User: The target is a recombinase domain-containing protein from an Acidobacteriota bacterium.

Target sequence: MHLVLARHYIENLREEVKKGMREKAEQGIFPSRPPLGYRNNKAERTIEINPDIASIVKRIFELYASGQYSLSELRRVIRAETGKTLSKAHLHTTLINPFYTGNFVWGGKLYRGTHPRIYQPGFIRTRAKRPAEPQ

Starting nanobody, numbered sequentially along the chain: QVQLVESGGGLVQAGGSLRLSCAASGFISGISGMHWYRQAPGKEREWVAAISFSIDLTHYADSVKGRFTISRDNAKNTVYLQMNSLKPEDTAVYYCNVIRVRRGGDDIEYWGQGTQVTVSA

Folding the sequences together gives this model.
């Protein structure tokens, strides 16, 4: 009896979490830890720009948009400029993430996000038209 | 090829202030930023603050944000770290760091010998 009740309780909690995440996504709020340059605002239950990290994200996109840097070179230049180390994989994920164009994917569905943008959409669109650069 | 010399460390009571300096000399052309790290006894070295010369931006670790200010004097090739509202947990050896990015090669890291900061309760 006690083991069955405990298991049922845990399963109910998991279902409530899934429902809550879907409800947040339907409201346009990414329901998990936000990507680089953003942070959760617990008081407002929203996602906000993290200004210090957002400046680094802006720099990543600007340097990559120049067409002069591979991902390996970009990683090293960002470290030299800011002291922050990011993996090539993390840089690649950042550069292709629709979150920075104001959108996100959750549960296989594309949502329009309510979060503030670090970049203007035109700058992101220009990059999205370039071929992928795996490194 | 690049030499970094930290200065300005010392003993200070909690709530006090110190200003660290990092003077750079040698072949400094093409350096894009300068960084401060610190290492407390028994802990790993941690990043504290950086100033990017190319985009004129400053960056801080969360633990020091609002208390520390990094600045530079281009005429003297010197970067400063103004440390206010010091806490005992700020006690560490503070290191200045510069990284030269090389095309087609490994990056070169330059470190100073460090300056001790001790904050008493």

Reply: All structures and binding effects discussed here are computed, not measured.

User: The first trial is I99H, in CDR3, where the binder's I99 rests against the target's R79 and A80. Does it cost us anything in binding?

Reply: Yes, predicted binding falls, so I99 stays. The variant has no reliable placement on the target, leaving its contacts unknown. A polar ring may be a poor substitute for a branched hydrocarbon here.

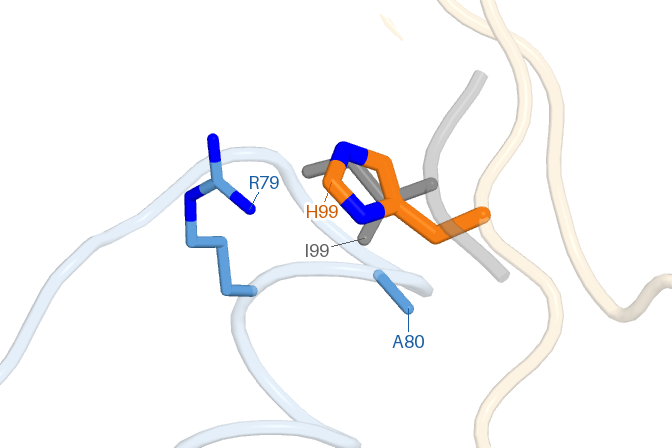
I99H beside target R79 and A80, with the old side chain gray, the new one orange and target residues blue. In every panel, a dashed line is a polar contact in that particular model; the text follows the consensus of the predictions, so the two can differ.

User: In CDR1, G33 only grazes the target's A80 and E81. Estimate whether G33L improves, impairs or maintains binding.

Reply: It likely impairs binding severely and is dropped. No dependable complex emerges. Glycine has no side chain, and there is probably too little room for leucine.

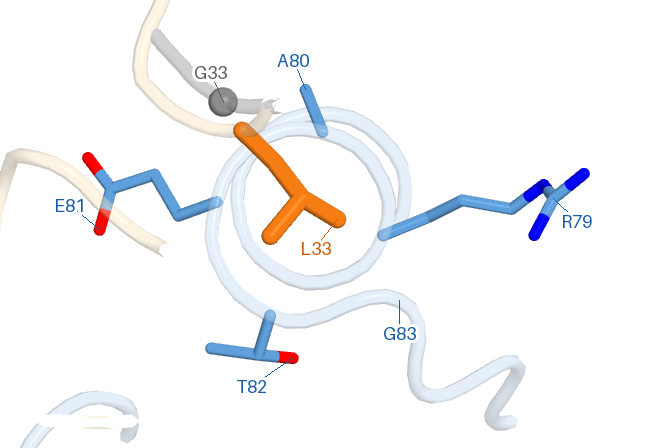
G33L with target residues R79 through G83.

User: Predict how G33V together with S52K affects complex formation. G33 lies near the target's A80 and E81, and S52, in CDR2, leans on E81.

Reply: Complex formation is predicted to be strongly disfavoured, and neither mutation is kept. The binding geometry is uncertain, and the two effects cannot be separated. Valine may crowd position 33, while lysine may be too long to fit despite E81's opposite charge.

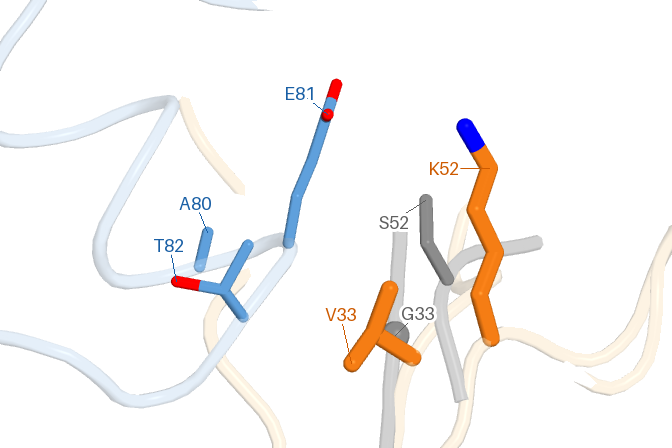
G33V and S52K with target A80, E81 and T82.

User: H35, in CDR1, touches the target's A80 and G83 and hydrogen-bonds to A80's backbone, while the binder's I99 meets R79 and A80. Would H35S with I99L be worth keeping?

Reply: No, predicted binding declines sharply, with no trustworthy bound structure. Serine may be too short for histidine's hydrogen bond, and leucine branches differently from isoleucine. Either or both could be responsible.

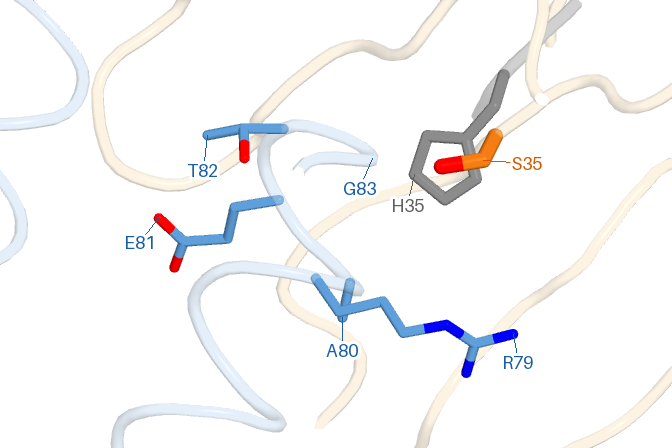
H35S with target residues R79 through G83.

User: S54, in CDR2, hydrogen-bonds to the target's R59 and E81. Is S54G a favourable change?

Reply: No, it is predicted to be unfavourable, so the starting nanobody remains the best design so far. The new contacts cannot be established, but losing the hydroxyl and loosening the loop are plausible causes.

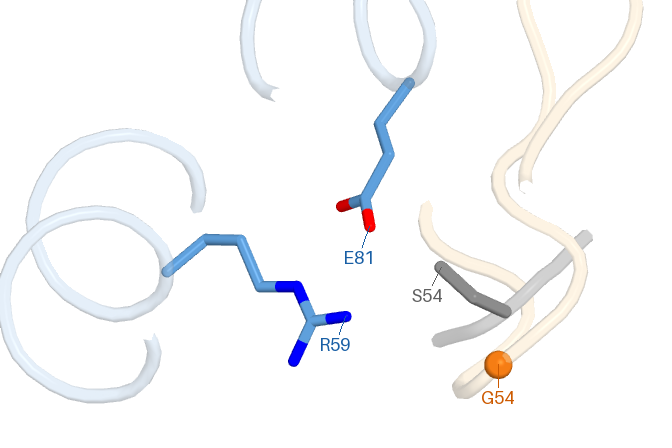
S54G with target R59 and E81.

User: The binder's H59, in CDR2, sits against the target's I56 and T82. Does H59W cost any binding?

Reply: No, it is predicted to gain binding, and H59W is carried forward. Tryptophan keeps both contacts, reaches the target's E81 and hydrogen-bonds to its S55. The binder's H35 also gains a hydrogen bond to E81's backbone, and its S52 gains one to E81. The larger ring probably fills this site better while placing its NH within reach of S55.

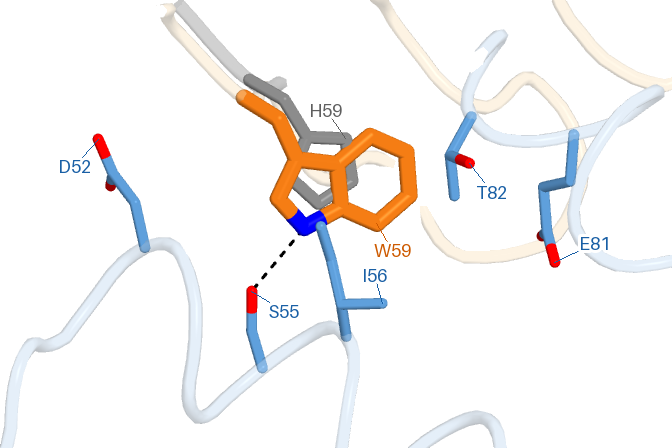
H59W with target D52, S55, I56, E81 and T82.

User: On that design, CDR2's L57 just brushes the target's S55. Estimate whether L57I improves, impairs or maintains binding.

Reply: It likely maintains binding, and L57 stays. Isoleucine makes no lasting contact with the target, suggesting that leucine's marginal one contributes little.

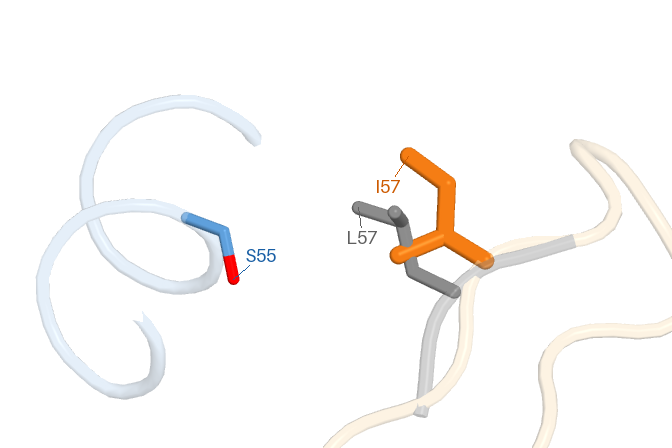
L57I with target S55.

User: Predict the effect of S54T plus I55V, both in CDR2. In the best design so far, S54 only skims the target's R59 and E81, while I55 lies against R59.

Reply: Complex formation is predicted to be favoured, and both mutations join H59W. T54 hydrogen-bonds to E81, V55 keeps the R59 contact, and the binder's L57 now meets R59 too. Threonine's branching may hold its hydroxyl in a useful orientation, though neither mutation can be credited alone.

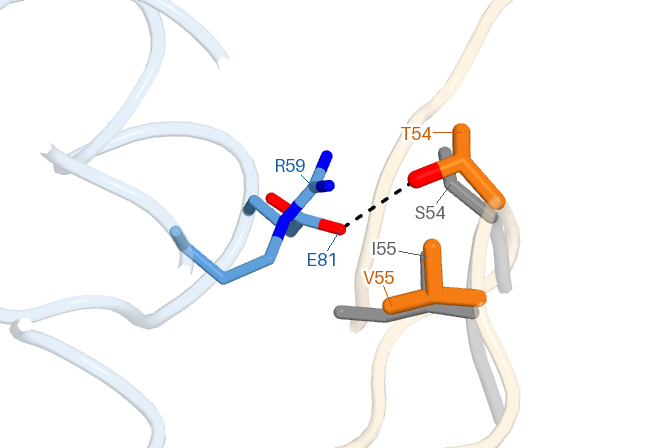
S54T and I55V with target R59 and E81.

User: A50, in CDR2, nestles against the target's T82. If A50Q were adopted, would it be worth keeping?

Reply: No, binding is expected to decline steeply. The variant cannot be placed with confidence, but glutamine is probably too large for a space that suits alanine's methyl group.

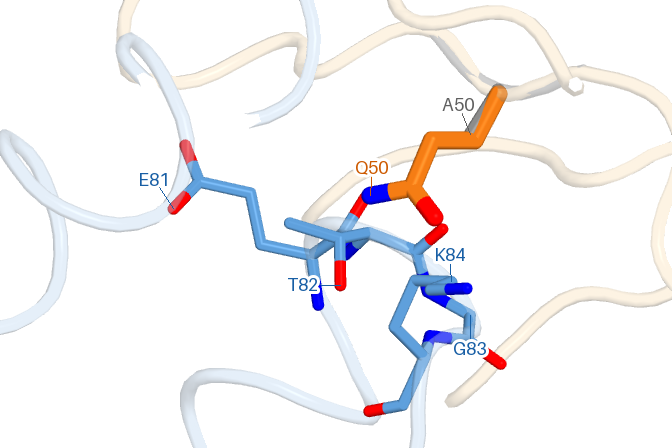
A50Q laid onto the earlier design's pose, with target E81, T82, G83 and K84.

User: CDR1's S32 touches the target's E81 and hydrogen-bonds to its A80 backbone, and CDR2's L57 contacts the target's S55 and R59. Is S32Y with L57S favourable?

Reply: The pair is predicted to be neutral and is not kept. Y32 lies against the target's V77, A80 and E81 without the backbone bond, while S57 has no stable contact. Elsewhere, the binder's T54 and W59 pick up the target's R59, CDR3's D107 forms a salt bridge with target R79, and CDR1's H35 loses target T82. Gains and losses may simply cancel.

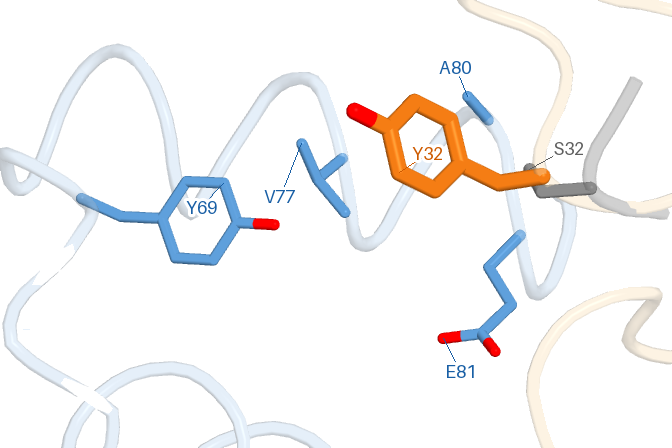
S32Y with target Y69, V77, A80 and E81.

User: R102, in CDR3, hydrogen-bonds through its backbone to the target's R76. Does R102H cost us anything?

Reply: No, predicted binding holds, though without a gain R102 stays. Histidine makes the same bond, and the binder's V101 gains contact with the target's V77. The swap is probably tolerated because the bond does not use the side chain.

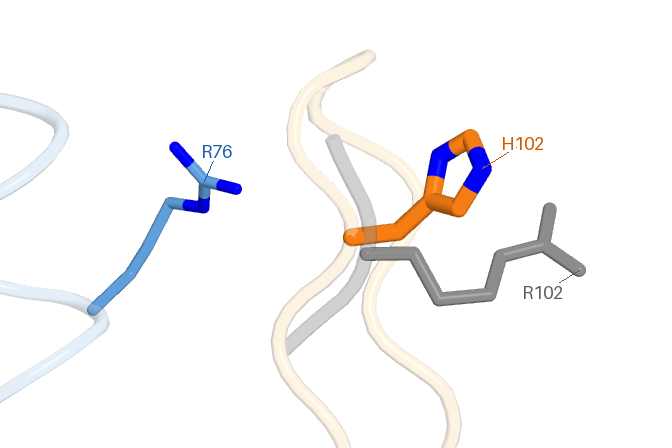
R102H with target R76.

User: The binder's W59 hydrogen-bonds to the target's S55 and covers its I56, E81 and T82. Estimate what W59F does to binding.

Reply: It likely impairs binding greatly, so W59 stays. Phenylalanine touches S55, I56 and T82 but loses the hydrogen bond and the E81 contact. The binder's H35 and Y37 lose bonds to the target backbone at E81 and G83 respectively, and H35 leaves T82. An aromatic ring alone seems insufficient; tryptophan's size and NH may both matter.

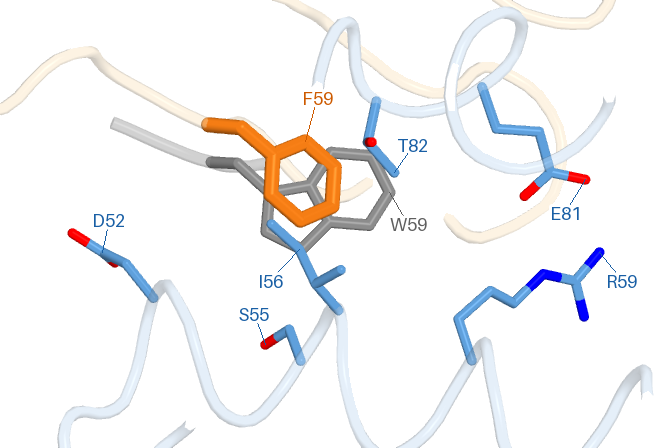
W59F with target D52, S55, I56, R59, E81 and T82.

User: Predict the outcome of S32W on complex formation. The binder's serine still contacts the target's E81 and bonds to its A80 backbone.

Reply: Complex formation is predicted to be favoured, and S32W enters the best design so far. Tryptophan gives up the hydrogen bond but spreads across the target's L63, Y69, V77, A80, E81, E133 and P134. The binder's T54 bonds to target R59, R103 bonds to the target's Q68 backbone, and V101 meets target V77, although H35 loses its T82 contact and G83 backbone bond.

Burying this largely nonpolar patch probably outweighs those losses. Tyrosine reaches less of it, though the accompanying L57S clouds that comparison.

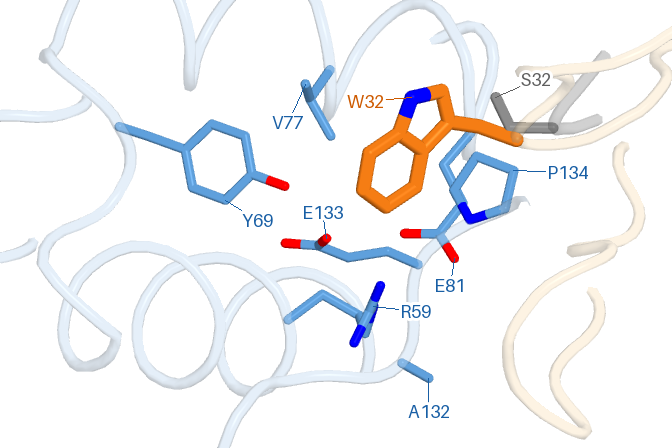
S32W with target R59, Y69, V77, E81, A132, E133 and P134.

User: CDR1's S29 scarcely reaches the target's Q135, and CDR2's A50 rests on target T82. Would S29Y with A50M be worth keeping?

Reply: No, computed binding declines heavily, and no credible arrangement of the complex emerges. Crowding at position 50 would agree with the A50Q trial, but S29Y may contribute too.

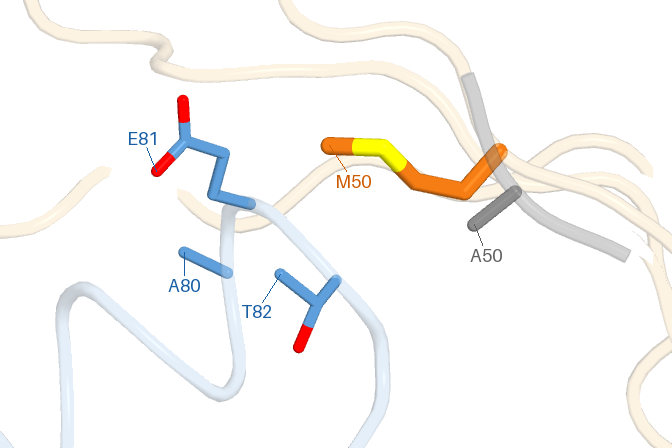
A50M with target A80, E81 and T82.

User: The binder's I99 still lies against the target's R79 and A80. Is I99H favourable on the best design so far?

Reply: No, it is predicted to be strongly unfavourable and is dropped. Its contacts again cannot be determined. A loss in both backgrounds suggests that this site prefers isoleucine's shape and nonpolar surface.

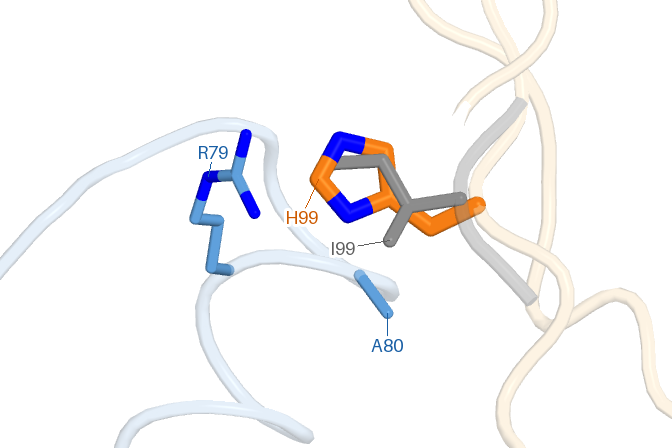
I99H laid onto the earlier design's pose, with target R79 and A80.

User: Which design is best overall?

Reply: The one carrying S32W, S54T, I55V and H59W. It is predicted to bind far better than the start, with moderate confidence in the modelled interface.

Final sequence: QVQLVESGGGLVQAGGSLRLSCAASGFISGIWGMHWYRQAPGKEREWVAAISFTVDLTWYADSVKGRFTISRDNAKNTVYLQMNSLKPEDTAVYYCNVIRVRRGGDDIEYWGQGTQVTVSA

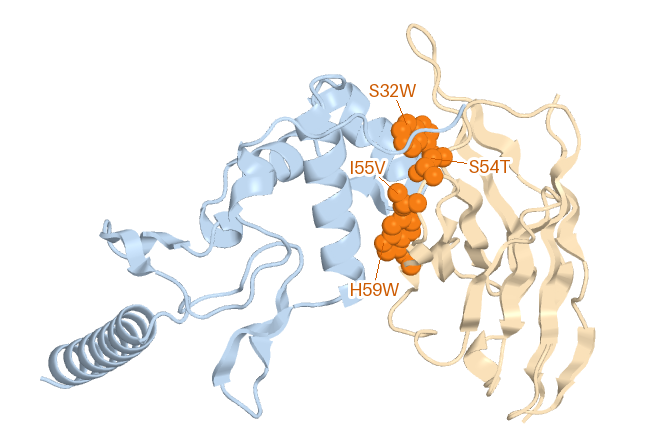
The whole final complex, with the target pale blue, the binder pale orange and side chains that differ from the start as orange spheres.

User: What does this target want from a binder?

Reply: The predictions favour a close fit around the target's R76 to K84 stretch, with two binder tryptophans. W32 covers the patch around target L63, Y69, V77 and P134, while W59 lies on target I56 and T82 and bonds to S55. They also favour small hydroxyl side chains at binder positions 52 and 54, facing target E81, with T54 and V55 together against target R59.

The modelled interface retains the binder's H35 at the target's A80 backbone and nonpolar I99 against R79 and A80. Binder K65, R103, D107 and E109 form salt bridges with target D52, E73, R76 and R79 respectively, though no trial tests them.

The predictions argue against enlarging the binder's G33 or A50, or placing glycine at 54, phenylalanine at 59 or histidine at 99. Positions 57 and 102 appear more forgiving.